The target is the chaperone protein HscB from Candidatus Enterovibrio escacola.

Target sequence: MISLKGLELCDEQQMMTDHEFLLQQMELRKELEEIAESDEPNLLLFDFEKKTNSIHKELLSELADAFDDACYVAAATLVSKLKFLVKLKQEIERIEDRLLD

Starting binder: QRRRRRRLRRRAERKEKMKIKGSMLKALLKLLDELREAEAEGDEEEIAAILKKIRAAINIYEDFVDLMGDEEEDEEAKEVIKEFKKILNA

A model of the two together, with the target as the first chain:
Amino acid sequence: MISLKGLELCDEQQMMTDHEFLLQQMELRKELEEIAESDEPNLLLFDFEKKTNSIHKELLSELADAFDDACYVAAATLVSKLKFLVKLKQEIERIEDRLLD
Amino acid sequence: QRRRRRRLRRRAERKEKMKIKGSMLKALLKLLDELREAEAEGDEEEIAAILKKIRAAINIYEDFVDLMGDEEEDEEAKEVIKEFKKILNA
């Protein structure tokens, strides 16, 4: 494979850096804690889930594109990022269950 | 209302997961075709390069399947993983 001076197209189309993604995830978890302790947890959680679902769908779309383009380094990164979203969704469901009790 | 929203969200997520899983399988099968062509030509350097790609792809596929599904939901995907790993060990 000829690297045009060390660059591949899929690497240049890379999403948010791992650092930026981790910061986003930290902010999301802090927001979720605030929602759980708020006066209107059901209302705020609905909006939070919508935001989380949007991020999840974007990551899945990017994963499909990366895999289709044989950009496996990017694809592996995207699966790792999806793990954070799966854990966040599990936490959302845990909070939902507490609110039903 | 919340239980219905959770069910609808999970249904949509399952559909999207199945779409992505199918796309990944298609890419894996394309790599297998490329491997068979390289084997037929005796191109040992190309064979090694394709096997490296298959290893990367199948590891990602396995991680995705494990992440996105129940243990019992993806028995077909587990068989696909097993077959590709046999190819890598041949």

All structures here are computed, and each outcome comes from comparing modelled interfaces rather than from measurement.

## Mutant 1

How does p.Arg2Phe + p.Ile60Thr compare with the starting binder?

Prediction: It ranks about level, so the starting binder remains the current lead. In binder helix 1, Phe2 gives up arginine's hydrogen bond to target Asn42 but lies against Asn42, Glu96 and Leu99. In helix 2, the smaller, more polar Thr60 keeps target Phe67 and Ala75 while losing Tyr72 and Ala76.

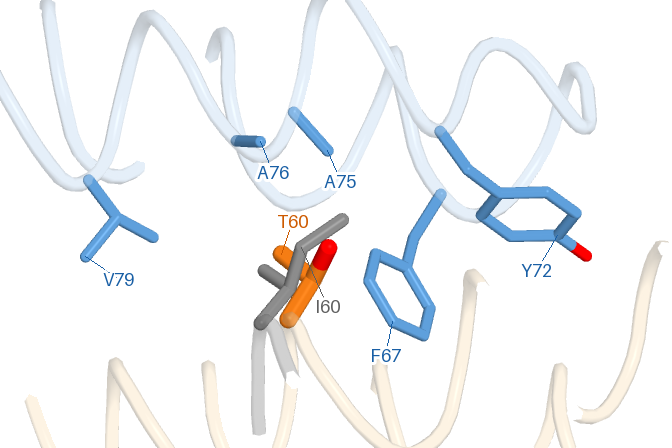
The site of p.Ile60Thr, with the old side chain in gray, the new in orange, and target residues including Phe67, Tyr72 and Ala75 in blue. These views use one predicted model apiece and draw its polar contacts as dashes; the text counts only contacts that most of the models share.

## Mutant 2

What does p.Ser23His + p.Lys53Gln do?

Prediction: This mutant is predicted to bind more tightly and becomes the current lead. Binder Ser23, in helix 1, had no steady partner. The longer histidine reaches target Ala64 and Asp68, hydrogen bonding to Asp68 and the Ala64 backbone. In binder helix 2, Gln53 settles against target Tyr72, which lysine only grazed. Either gain could explain the result.

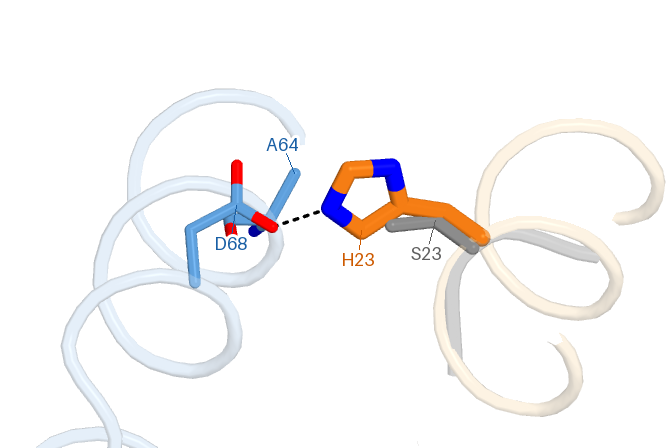
The p.Ser23His mutation beside target Ala64 and Asp68.

## Mutant 3

How does p.Arg9Asp + p.Ala90Glu fare?

Prediction: It ranks lower and is dropped. Binder Arg9, in helix 1, formed salt bridges with target Glu49 and Glu96. Aspartate finds no steady partner and is plausibly repelled by these acids. Binder Arg6 also loses its hold on target Glu93. The binder's terminal residue 90 stays clear of the target, making position 9 the likelier cause.

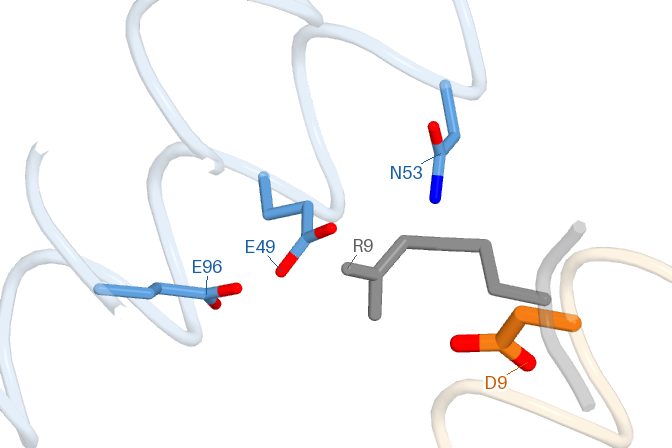
The p.Arg9Asp mutation with target Glu49, Asn53 and Glu96.

## Mutant 4

What follows from p.Gln1Ala + p.Met24Leu?

Prediction: Modelled binding is much weaker, and the current lead stands. Binder Met24, in helix 1, rested on target Leu63 and Phe67, whereas leucine only brushes Phe67. Its shorter, branched side chain may fit this hydrophobic patch poorly. Binder residue 1 makes no steady contact either way, but Arg2, Arg6 and Glu13 each lose a polar interaction, so the cost may extend along the helix.

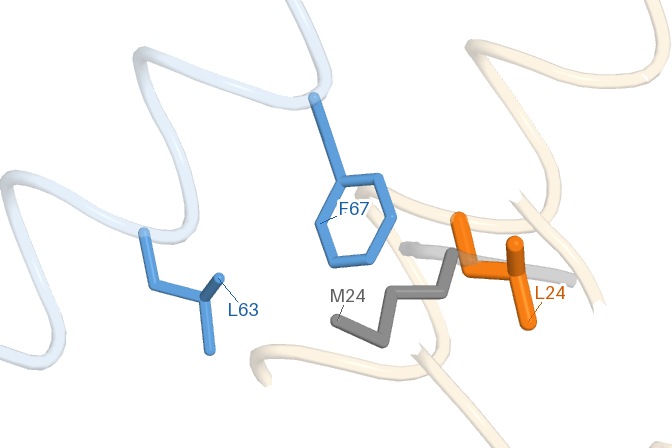
The p.Met24Leu mutation with target Leu63 and Phe67.

## Mutant 5

Where does p.Arg2Pro + p.Ile20Val + p.Ile60Val rank?

Prediction: It ranks higher and takes over as the current lead. Binder Pro2 trades hydrogen bonds to target Asn42 and Glu96 for nonpolar contact with Leu100. Binder Val20 retains target Leu60 and Leu63, while Val60 keeps Phe67, Ala75 and Ala76 but releases Tyr72. Binder Lys17 replaces Glu16 against target Leu60. Smaller side chains may let the helices seat better, though no single mutation can be credited.

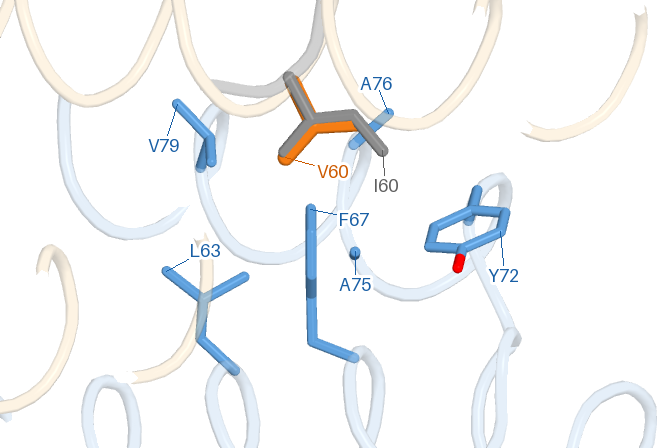
The p.Ile60Val mutation among target Phe67, Tyr72, Ala75 and Ala76.

## Mutant 6

What is the effect of p.Glu16Gln + p.Ala56Leu?

Prediction: Expected binding hardly changes, and neither mutation is kept. In binder helix 1, Gln16 exchanges a salt bridge with target Lys57 for a hydrogen bond to its backbone and contact with Leu60. In helix 2, Leu56 merely skims target Tyr72 and Val73, although alanine sat against Tyr72.

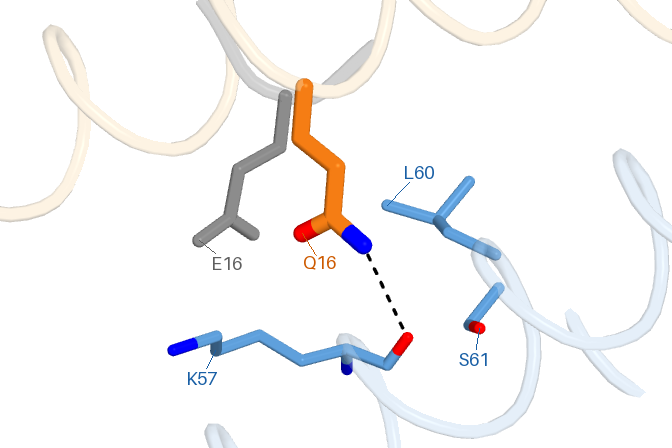
The p.Glu16Gln mutation near target Lys57 and Leu60.

## Mutant 7

How does the binder respond to p.Arg9Leu + p.Ala57Arg?

Prediction: It is predicted to bind far more weakly, so the mutant is set aside. Binder Leu9 touches target Phe46, Glu49 and Lys50 but cannot form salt bridges, and binder Arg10 takes over those to Glu49 and Glu96. In binder helix 2, Ala57 nestled against target Phe67 and Tyr72. Arginine loses Tyr72, reaching Ala70 and the Phe67 backbone instead. A bulky, charged residue may suit this aromatic site badly, but either mutation could be responsible.

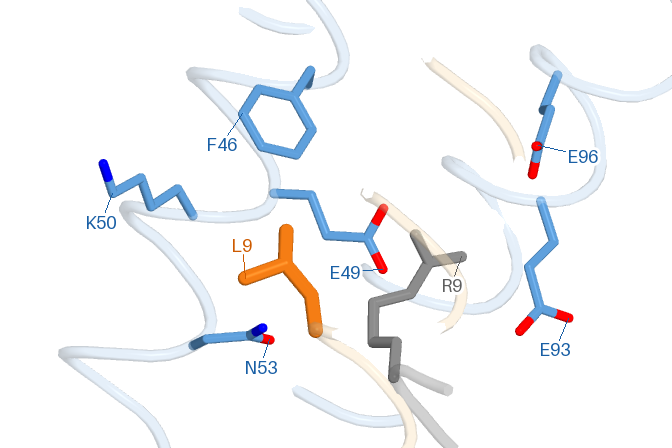
The p.Arg9Leu mutation with target Phe46, Glu49, Lys50 and Glu96.

## Mutant 8

What does p.Glu34Gln + p.Glu46Arg change?

Prediction: The ranking is about the same, and the current lead stays. Binder positions 34 and 46, in helices 1 and 2, have no steady target contact before or after, which probably explains why their charge matters little.

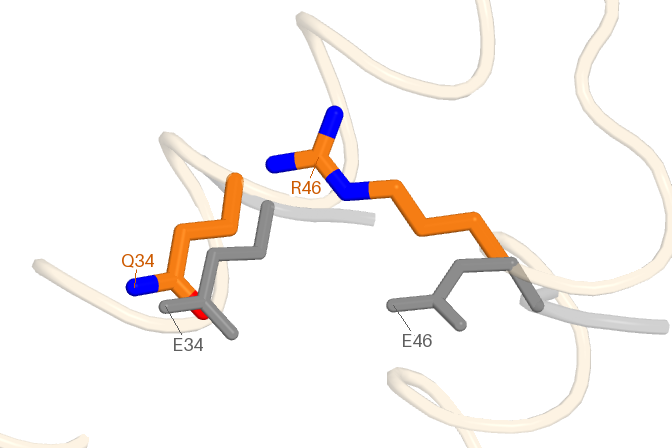
The p.Glu34Gln and p.Glu46Arg mutations, with no target residue near enough to draw.

## Mutant 9

How does p.Glu16Gln + p.Lys19Asp + p.Lys86Ala compare?

Prediction: It ranks alongside the current lead without replacing it. Binder Gln16 again swaps its salt bridge for a hydrogen bond to the target Lys57 backbone and contact with Leu60. Binder positions 19 and 86, in helices 1 and 3, engage the target in neither form.

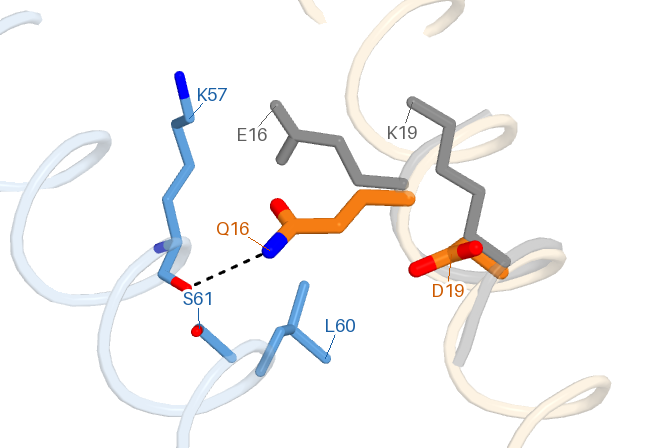
The p.Glu16Gln and p.Lys19Asp mutations, shown with target Lys57, Leu60 and Ser61.

## Mutant 10

What comes of p.Lys17Asn + p.Val65Leu?

Prediction: Computed binding is essentially unchanged, and the mutant is not retained. Binder Lys17, in helix 1, leaned on target Leu60, which the shorter asparagine scarcely reaches, so that contact seems dispensable. Position 65, in binder helix 2, stays out of the interface.

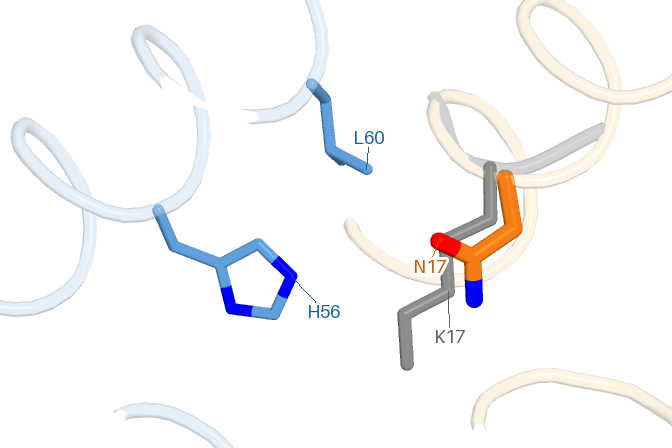
The p.Lys17Asn mutation near target His56 and Leu60.

## Mutant 11

Where does p.Glu16Gln + p.Lys17Leu + p.Gly69Pro land?

Prediction: It comes out roughly even, leaving the current lead in place. Binder Gln16 touches target Lys57 and Leu60 without a salt bridge, and Leu17 preserves the contact with Leu60. Pro69, in a binder loop, has no partner, but nearby Leu67 leaves target Leu82, Lys83 and Val86 at no evident net cost.

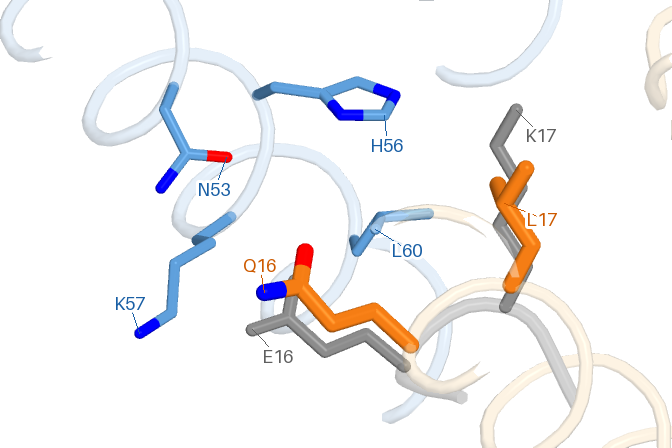
The p.Glu16Gln and p.Lys17Leu mutations with target His56, Lys57 and Leu60.

## Mutant 12

What happens with p.Arg5Asn + p.Glu16Leu + p.Val60Met?

Prediction: The mutant ranks far lower and is discarded. Binder Asn5, in helix 1, largely loses arginine's contact with the ring of target Phe46. Binder Leu16 gives up the salt bridge to target Lys57, though glutamine did so harmlessly. Binder Met60 adds target Tyr72 to valine's partners, while binder Ala56 loses that ring. Crowding by methionine or the loss at Phe46 may be to blame, but the two cannot be separated.

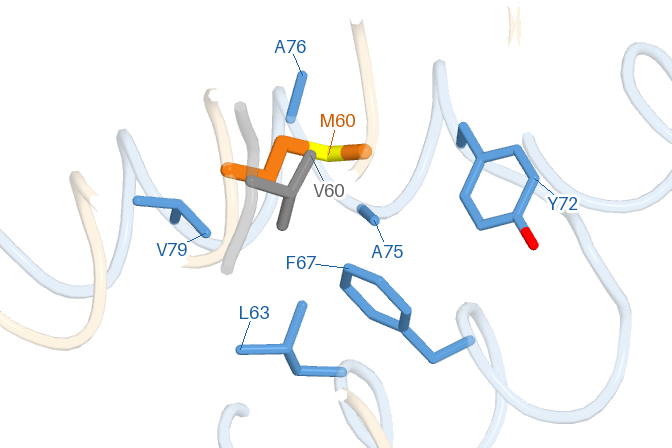
The p.Val60Met mutation among target Phe67, Tyr72, Ala75 and Ala76.

## Mutant 13

How does p.Glu46Arg + p.Ala56Leu perform?

Prediction: No clear change in binding is expected, so the current lead holds. Binder Arg46 remains away from the target, and Leu56 again only grazes target Tyr72 and Val73. Extra bulk here appears tolerated but unhelpful.

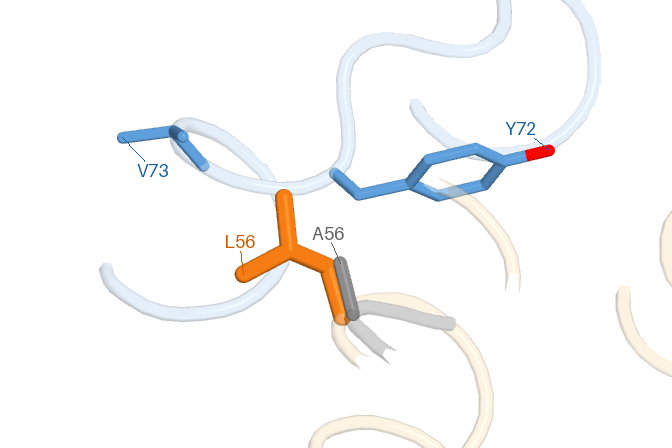
The p.Ala56Leu mutation beside target Tyr72 and Val73.

## Mutant 14

What results from p.Arg9His + p.His23Arg?

Prediction: It ranks about equally and is not carried forward. Binder His9 loses arginine's salt bridges and only brushes target Glu49 and Asn53. Binder Arg23 keeps target Ala64 and forms salt bridges with Asp65 and Asp68. The gain may offset the loss, or both mutations may simply be tolerated.

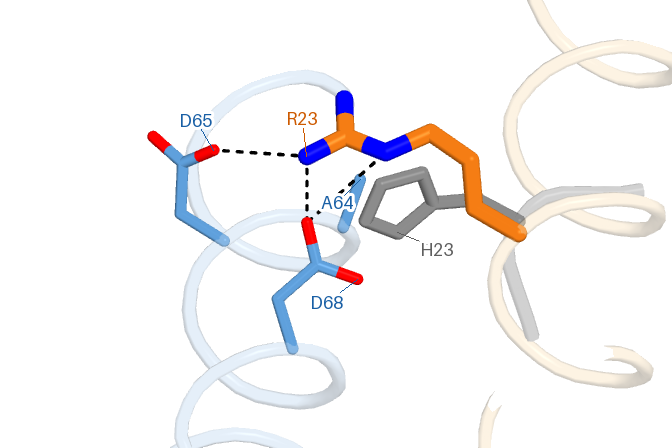
The p.His23Arg mutation with target Ala64, Asp65 and Asp68.

## Mutant 15

How does p.Lys17Arg + p.Asp63Glu rank?

Prediction: It is on a par with the current lead, which is retained. Binder Arg17 loses target Leu60, while position 63, in helix 2, stays at the fringe of target Val79. Binder Met68 picks up target Leu82 and Val86 without apparent net benefit.

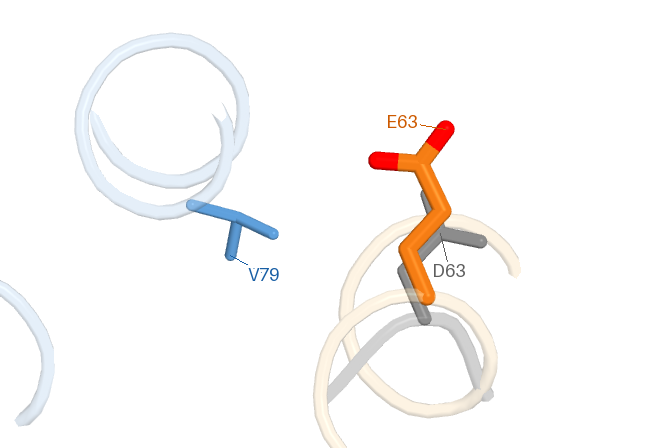
The p.Asp63Glu mutation near target Val79.

## Mutant 16

What does p.Lys21Val + p.Val60Thr + p.Ala90Gln do?

Prediction: Modelled binding stays much the same, and none of the mutations is adopted. Binder Thr60 keeps target Phe67 and Ala75 but loses Ala76. Threonine resembles valine in size and branching, suggesting that shape matters more here than strict hydrophobicity. Binder positions 21 and 90 make no steady target contact.

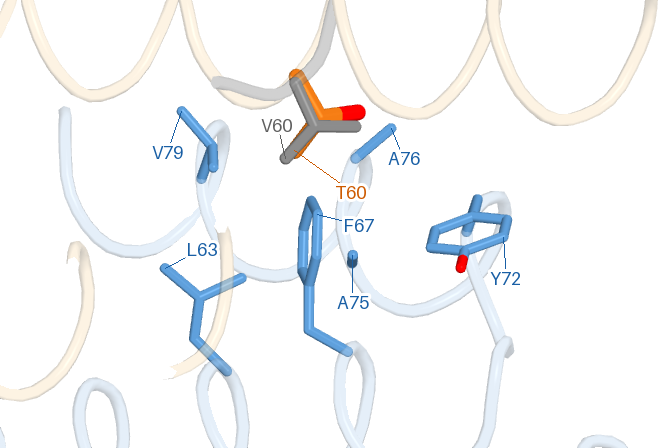
The p.Val60Thr mutation with target Phe67, Ala75 and Ala76.

## Mutant 17

What is the effect of p.Glu16Gln + p.Lys17Asn?

Prediction: The rank barely moves, and the current lead remains. Binder Gln16 lies against target Lys57 and Leu60 without a salt bridge, while Asn17 hardly reaches Leu60. Binder Arg5 gains a salt bridge to target Glu49. Again, neither mutated position seems to need its charge.

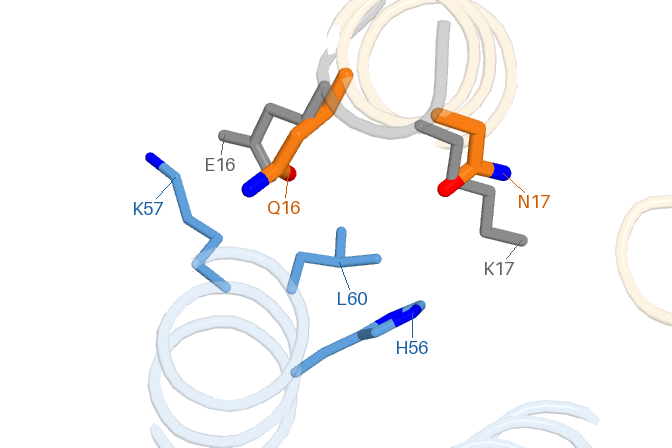
The p.Glu16Gln and p.Lys17Asn mutations with target His56, Lys57 and Leu60.

## Mutant 18

How does p.Arg10Phe + p.Ala27Ile fare?

Prediction: Expected binding is similar, so the mutant is not kept. In binder helix 1, Phe10 loses the salt bridge to target Glu93 and finds no new partner. Ile27 touches target Phe67 just as alanine did.

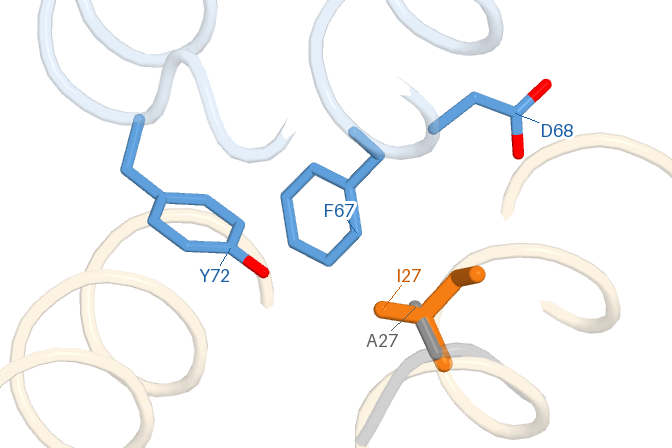
The p.Ala27Ile mutation near target Phe67, Asp68 and Tyr72.

## What the predictions favor

The best design overall is mutant 5, which carries p.Arg2Pro + p.Ile20Val + p.Ser23His + p.Lys53Gln + p.Ile60Val and ranks above the starting binder with a confidently modelled interface.

Final binder: QPRRRRRLRRRAERKEKMKVKGHMLKALLKLLDELREAEAEGDEEEIAAILKQIRAAINVYEDFVDLMGDEEEDEEAKEVIKEFKKILNA

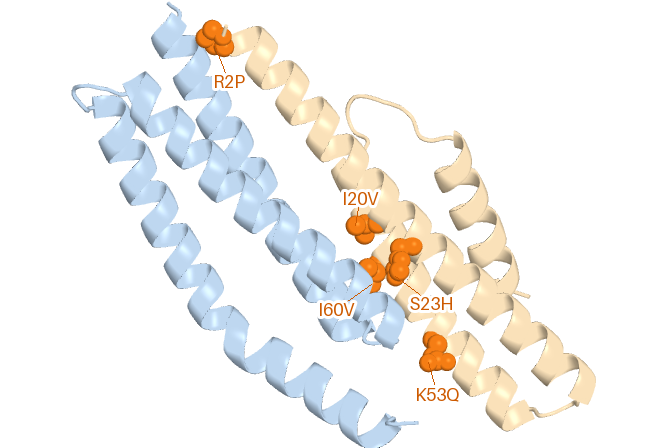
The whole final complex, with the target in pale blue, the binder in pale orange and side chains that differ from the start as orange spheres.

The predictions favor close-fitting, mostly nonpolar side chains over target Leu60, Leu63, Phe67, Tyr72, Ala75 and Ala76. In the binder, that means Val20, Met24, Ala57 and a compact, branched residue at 60, with Gln53 against target Tyr72. Binder Phe64 also covers this surface, though it is never varied.

Around that patch, they favor histidine or arginine at binder position 23, facing target Asp68. Binder Arg6 and Arg9 complement the target's acidic Glu49, Glu93, Glu96 and Asp97, while Arg5 lies on Phe46 and Pro2 on Leu100. The salt bridges from binder positions 10 and 16 appear optional, and position 17 is permissive.

The predictions argue most directly against leucine at binder position 24 and an acid at 9. They also advise caution with Asn5, Leu9, Leu16, Arg57 and Met60 in the binder, each seen only alongside other mutations in a design that ranks far lower.